Student: The target is a DUF6285 domain-containing protein from Actinomycetes: MKALTGRPTAAELVAAVADFLDNDVRAACGGQVGFHARVAANVLRIVERELLDETAGPVLESLAGLGVGDEAALAQAIRAGRLDDRADEVVACLRLLVGHRLAIDHPGYGDGG

The starting minibinder is: SEEKKEVIRLYLEAYEKIEKFSKFVKKFIEESPGDEDSEFQKITAINYFKQFTISLSKIILDSLEKLENQ

Structure prediction before any mutation:
């Protein structure tokens, strides 16, 4: 459930700045400024997707089933050997976690590459 | 299964490389001068870090999906 937040939300602010950079600044500027405006806008759109994401639930449930709360704790548990006898469960969790990460970072990857 | 353990090891290796790169990018941003060219380079470094994480995540997911066919 989303926390109650005022308007504009962080996601709305980030989207507005990304649009300004990718449209107005790129249209007005060439060279380094125009190129880097597009780069900055792309990064901001990743942040926007993270802020709007509501699909982390299954990932969090899978992590909790392994006794960990986030990716850092999962990695530490793997490194320590604490999950060596639960490889099937770890693989299932990694599929959800990595798939979710890619959906935010690179939408459409699973649709065809 | 040994294939599953190998993919888990590959994931951990990728995770650790991502952590190292993240620390490098943080340090690069913190230590760079504040002039215009340095600010452009900071944005580019952040994007390269993101592309690096995407590339490793694709490799890991592809490996995980190959296990599903077993």

Tutor: All the structures and binding effects here are predicted; none is measured.

Student: Could phenylalanine in place of the binder's Leu61 loosen its grip?

Tutor: No, the predicted grip tightens, and this mutant becomes the template. On helix 2, Phe61 keeps leucine's contacts with the target's Leu102 and Tyr109 and also reaches Gly110. The larger ring probably covers that patch more fully.

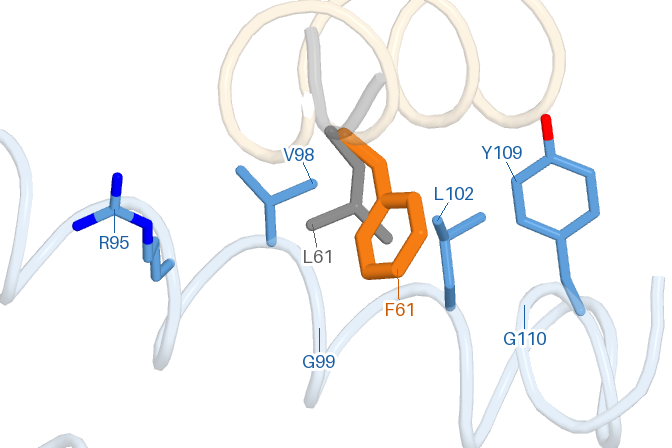
Phenylalanine (orange) in place of Leu61 (gray), with target residues including Leu102, Tyr109 and Gly110 in blue. These views use one predicted model apiece and draw its polar contacts as dashes; the text goes by what most predictions agree on, which may be fewer bonds.

Student: Is the mutant with alanine in place of Ser22 a better binder than the template?

Tutor: No, they are predicted to be on par, so the template stays. Neither residue at this helix 1 position makes lasting contact with the target.

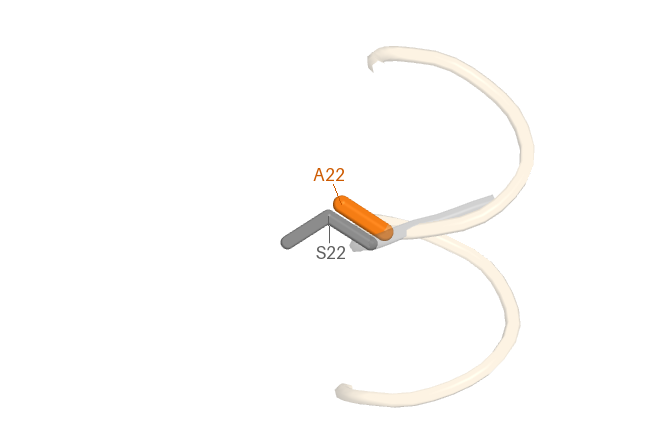
Alanine in place of Ser22, with no target residue close enough to draw.

Student: Does binding get worse or better with arginine in place of Lys5?

Tutor: Neither, by prediction. Both positive side chains only graze the target's Asp84 and Ala87 from helix 1, so little changes.

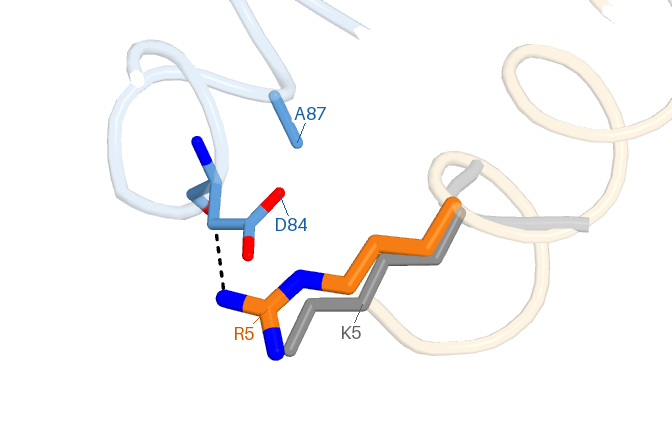
Arginine in place of Lys5, beside the target's Asp84 and Ala87.

Student: How would you classify the effect on affinity of phenylalanine in place of Ile54 with glycine in place of Ser57?

Tutor: Affinity-reducing, as modelled. On helix 2, Phe54 trades isoleucine's contact with the target's Asp105 for Leu102, His106 and Tyr109, while Gly57 largely lets go of Leu102. The binder's Lys58 loses its hydrogen bond to His106, perhaps displaced by the ring, though either mutation could contribute.

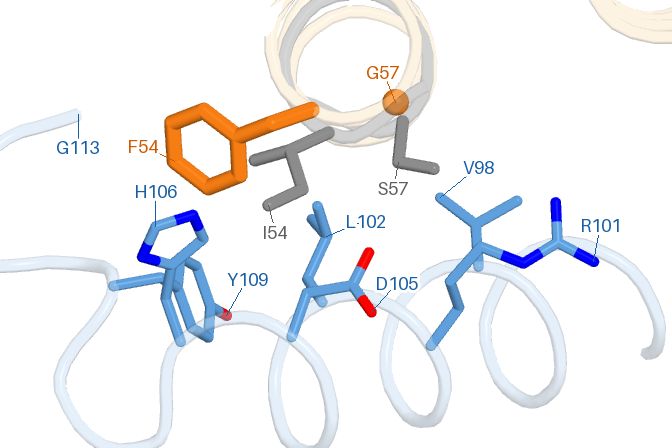
Phenylalanine in place of Ile54 and glycine in place of Ser57, near the target's Leu102, Asp105, His106 and Tyr109.

Student: Could glutamine in place of Asn47, with methionine in place of Glu68, cost some grip?

Tutor: Yes, the modelled grip loosens. Asn47 rests against the target's Val39 and Val43, whereas glutamine only brushes Val39. Near the end of helix 2, methionine lies against the target's Arg95 but cannot form glutamate's salt bridge. Either loss may matter.

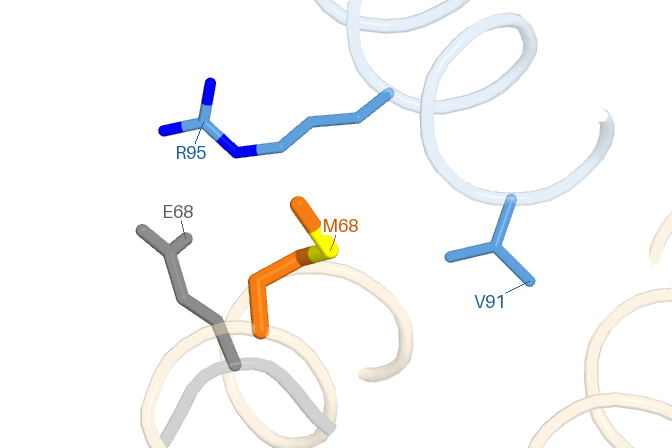
Methionine in place of Glu68, beside the target's Val91 and Arg95.

Student: Does alanine in place of Glu39, with aspartate in place of Thr44, make a better binder than the template?

Tutor: Yes, it is predicted to be better, and both mutations join Phe61 in the template. Position 39 has no stable target contact before or after, and Asp44 hydrogen-bonds to the target's His36 just as threonine does. A carboxylate may suit histidine, but the contacts neither explain the gain nor show which mutation supplies it.

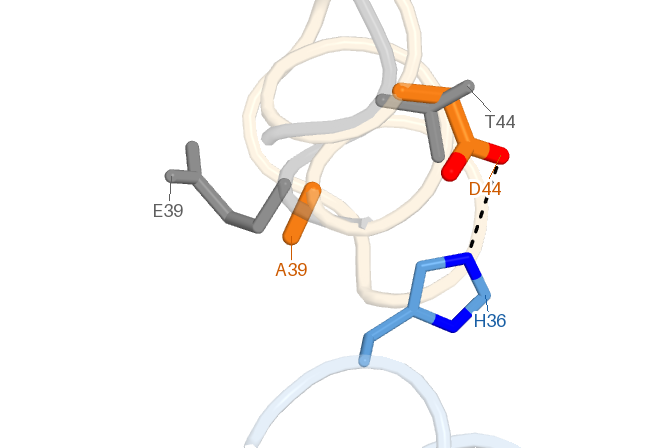
Aspartate in place of Thr44 and alanine in place of Glu39, with the target's His36.

Student: Is binding worse or better with arginine in place of Lys4 and asparagine in place of Tyr11?

Tutor: Far worse, the prediction says. On helix 1, Tyr11 hydrogen-bonds to the target's Glu71 and nestles against Ile78, Leu94 and Leu97; small, polar asparagine loses all of this. Arg4 keeps the salt bridge to the target's Asp88 but leaves Val91. Losing the ring is the likelier cause, though it is not isolated.

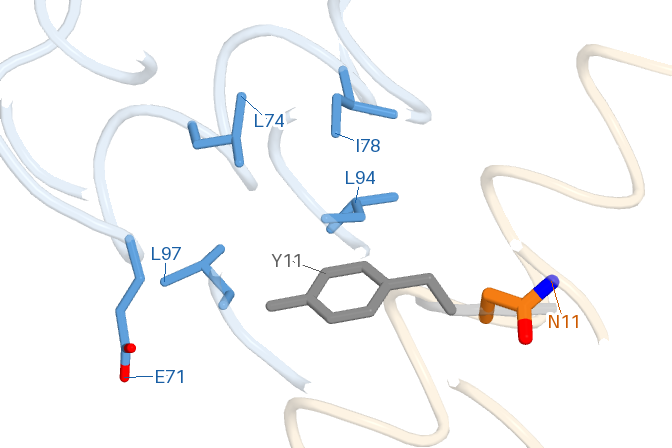
Asparagine in place of Tyr11, with the target's Glu71, Ile78, Leu94 and Leu97.

Student: How would you classify arginine in place of Ser57?

Tutor: It is predicted to reduce affinity. Arginine keeps serine's contact with the target's Leu102 and gains a salt bridge to Asp105, but brings its positive charge close to Arg101. The binder's Ile60 also loses touch with the target's Val98. Repulsion and crowding probably outweigh the new bridge.

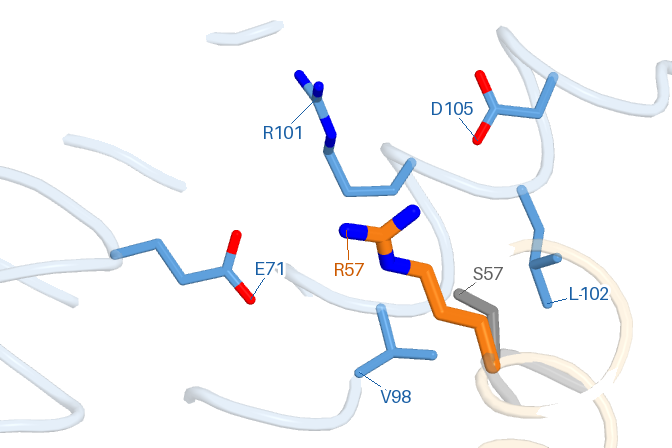
Arginine in place of Ser57, near the target's Arg101, Leu102 and Asp105.

Student: Could glycine in place of Asp44, with aspartate in place of Ser57, weaken the grip?

Tutor: No, the computed grip stays about as before, and so does the template. Gly44 gives up the hydrogen bond to the target's His36. Asp57 forms a salt bridge with the target's Arg101 but sits near the like-charged Asp105. These effects may cancel, or each may be small.

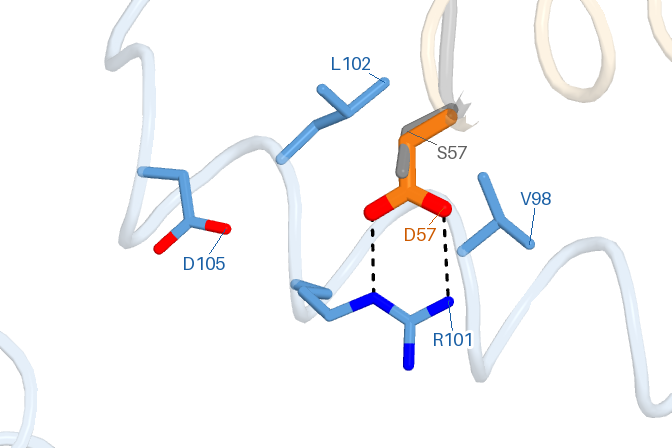
Aspartate in place of Ser57, near the target's Arg101, Leu102 and Asp105.

Student: Does aspartate in place of Ile60 give a better binder than the template?

Tutor: No, a far poorer one is predicted. Both side chains meet the target's Val98 from helix 2, but aspartate presses a charge against a nonpolar surface, probably paying heavily to shed its water. The binder's Lys50 also loses its salt bridge to the target's Asp105.

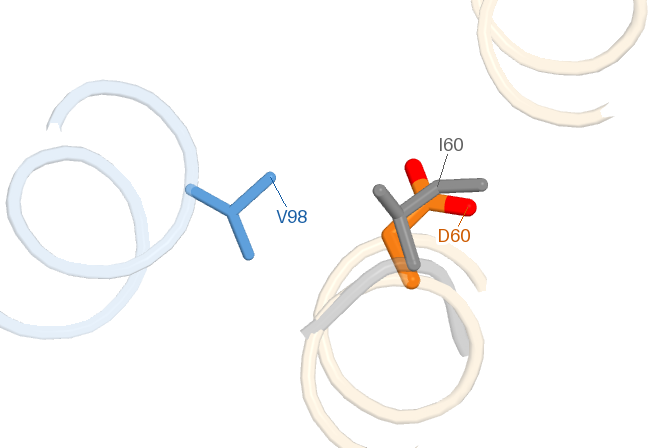
Aspartate in place of Ile60, against the target's Val98.

Student: Does binding worsen or improve with glycine alone in place of Ser57?

Tutor: Most likely neither, as modelled. Serine's contact with the target's Leu102 fades and nothing else shifts, so it seems dispensable. That points to Phe54 as the trouble in the earlier pair, although the template has since changed.

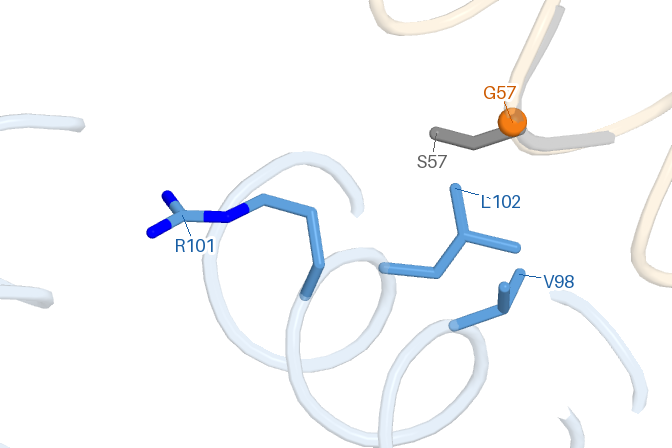
Glycine in place of Ser57, near the target's Val98, Arg101 and Leu102.

Student: How would you classify tryptophan in place of Tyr11 with isoleucine in place of Asn47?

Tutor: Neutral for predicted affinity, so neither is kept. Trp11 loses the hydrogen bond to the target's Glu71, but keeps tyrosine's packing partners and adds Leu74 and Ala75. Ile47 holds the target's Val39 but not Val43. A large ring at position 11 may matter more than the hydrogen bond.

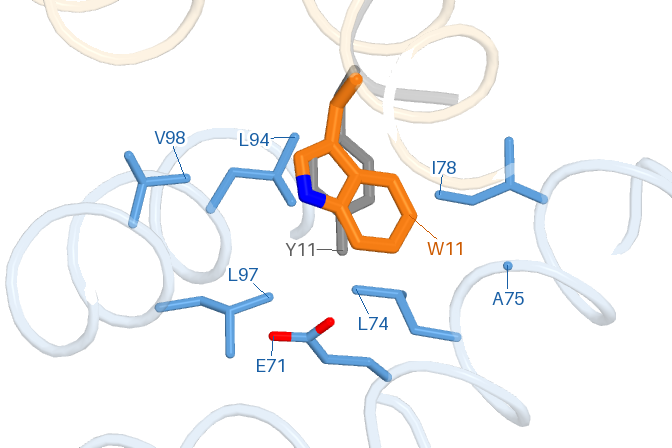
Tryptophan in place of Tyr11, among the target's Glu71, Leu74, Ala75, Ile78, Leu94 and Leu97.

Student: Could tryptophan in place of both Lys4 and Leu64 cost the binder some grip?

Tutor: Yes, the predicted grip loosens greatly. Trp4 touches the target's Val91 but forfeits the salt bridge to Asp88. On helix 2, Trp64 meets the target's Leu94, Arg95 and Val98 as leucine does, without the backbone hydrogen bond to Arg95. The binder's Tyr11 and Leu67 each lose a contact too, suggesting that the added bulk pries the surfaces apart.

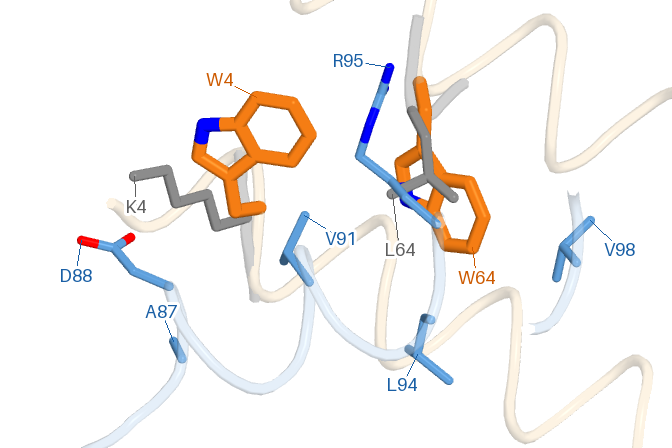
Tryptophan in place of Leu64 and Lys4, near the target's Asp88, Val91, Leu94, Arg95 and Val98.

Student: Does arginine in place of Lys4, with tryptophan in place of Lys50, bind better than the template?

Tutor: No, it is expected to bind more poorly. Here Arg4 preserves lysine's contacts. On helix 2, Trp50 still lies against the target's Ile46 and Asp105 but cannot form the salt bridge, and the binder's Lys58 loses its hydrogen bond to the target's His106. Position 50 is the likelier cause, though both changed together.

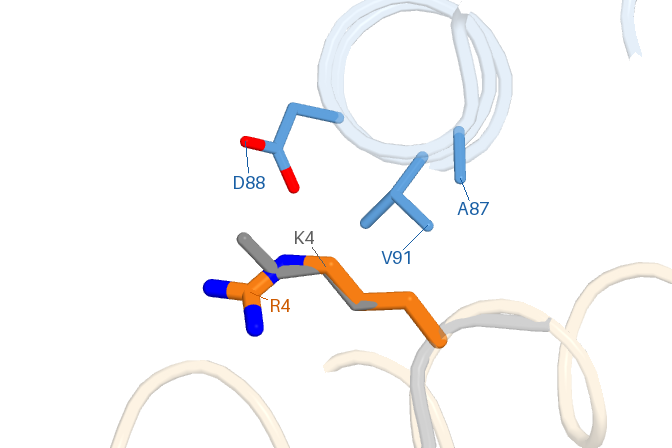
Arginine in place of Lys4, beside the target's Ala87, Asp88 and Val91.

Student: Is binding worse or better with glutamate in place of Lys5?

Tutor: Neither, according to the prediction. Lysine's glancing contact with the target's Asp84 and Ala87 disappears. With arginine also making no difference, charge here seems unimportant.

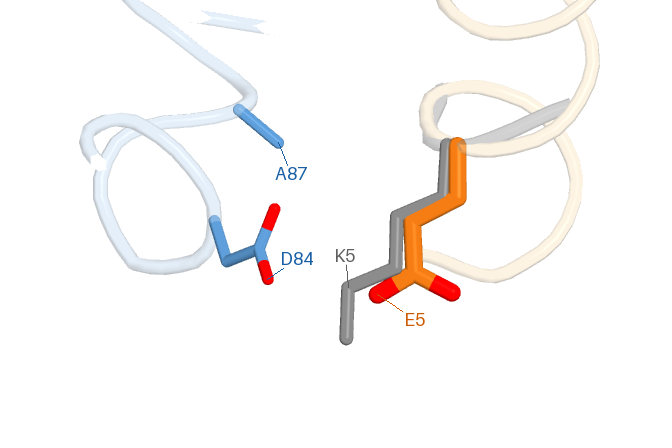
Glutamate in place of Lys5, with the target's Asp84 and Ala87.

Student: How would you classify arginine in place of Glu19 with asparagine in place of Phe40?

Tutor: Strongly affinity-reducing, as computed. On helix 1, Glu19 only skims the target's Arg79, and arginine makes no lasting contact. On helix 2, Phe40 covers the target's Gln32, Val33 and His36, whereas asparagine hydrogen-bonds to Arg38 instead. The binder's Ile43 also comes away from the target's His36 and Ala40, so the ring probably anchors this end, though the mutations are not separated.

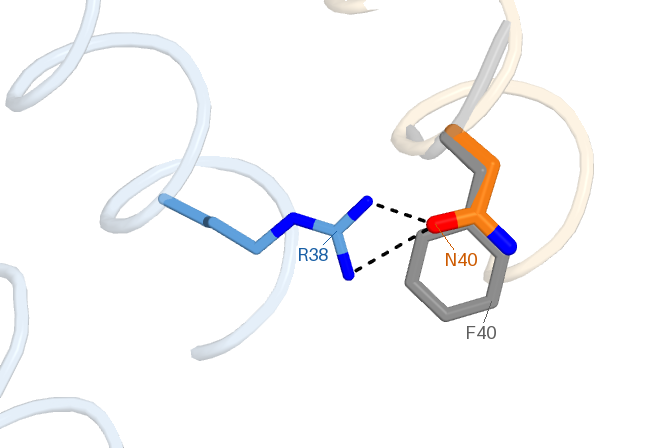
Asparagine in place of Phe40, with the target's Arg38 and the old binder laid onto the new pose.

Student: Could arginine in place of Glu16, with lysine in place of Phe61, loosen the grip?

Tutor: Yes, the modelled grip weakens. On helix 1, Arg16 cannot keep glutamate's salt bridge to the target's Arg79. Lys61 still meets the target's Leu102 and Tyr109, but misses Gly110 and brings charge to a largely nonpolar patch. Both mutations may contribute.

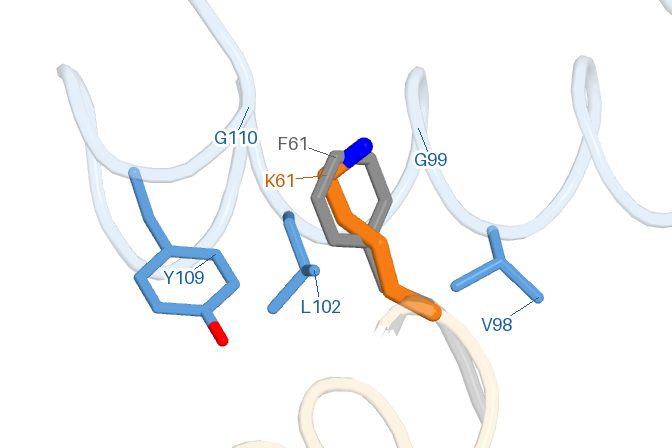
Lysine in place of Phe61, near the target's Leu102, Tyr109 and Gly110.

Student: Is the mutant with asparagine in place of Lys4 and valine in place of Asn47 a better binder than the template?

Tutor: No, they are on par in the prediction. Asn4 swaps the salt bridge with the target's Asp88 for a hydrogen bond and still touches Val91. Val47 keeps asparagine's contacts with the target's Val39 and Val43. Each appears to be an adequate stand-in.

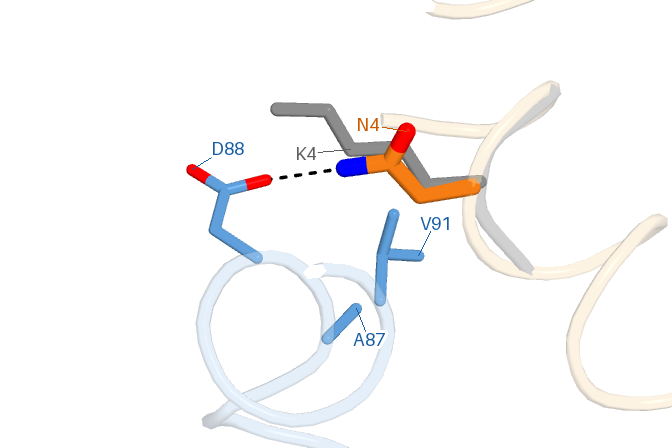
Asparagine in place of Lys4, beside the target's Ala87, Asp88 and Val91.

Student: Which design is best overall, and what does this target want?

Tutor: The template carrying Ala39, Asp44 and Phe61, which is predicted to bind far better than the start, with a confidently modelled interface: SEEKKEVIRLYLEAYEKIEKFSKFVKKFIEESPGDEDSAFQKIDAINYFKQFTISLSKIIFDSLEKLENQ

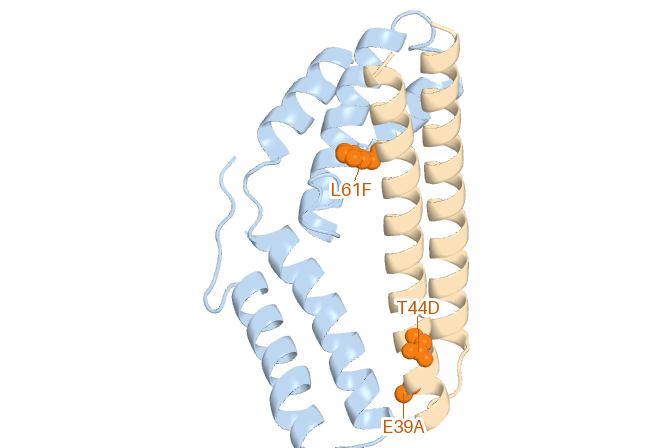
The final complex, with the target pale blue, the binder pale orange and the side chains that differ from the start as orange spheres.

The predictions favor aromatic rings at three binder positions: 11 against the target's Ile78, Leu94 and Leu97; 40 against Val33 and His36; and 61 against Leu102, Tyr109 and Gly110. They also favor nonpolar side chains of moderate size at 60 and 64, over the target's Val98.

Around these, they favor keeping the salt bridges from the binder's Glu16, Lys50 and Glu68 to the target's Arg79, Asp105 and Arg95, along with Ala39 and Asp44 as a pair and a polar partner for the target's Asp88 at position 4. Positions 5 and 22 look tolerant, and 47 accepts valine or isoleucine.

They disfavor aspartate at 60, arginine at 57, small polar replacements for the rings and extra bulk at 54 or 64. Only the lessons for 5, 22, 57, 60 and Phe61 rest on single mutations, so the others are less certain.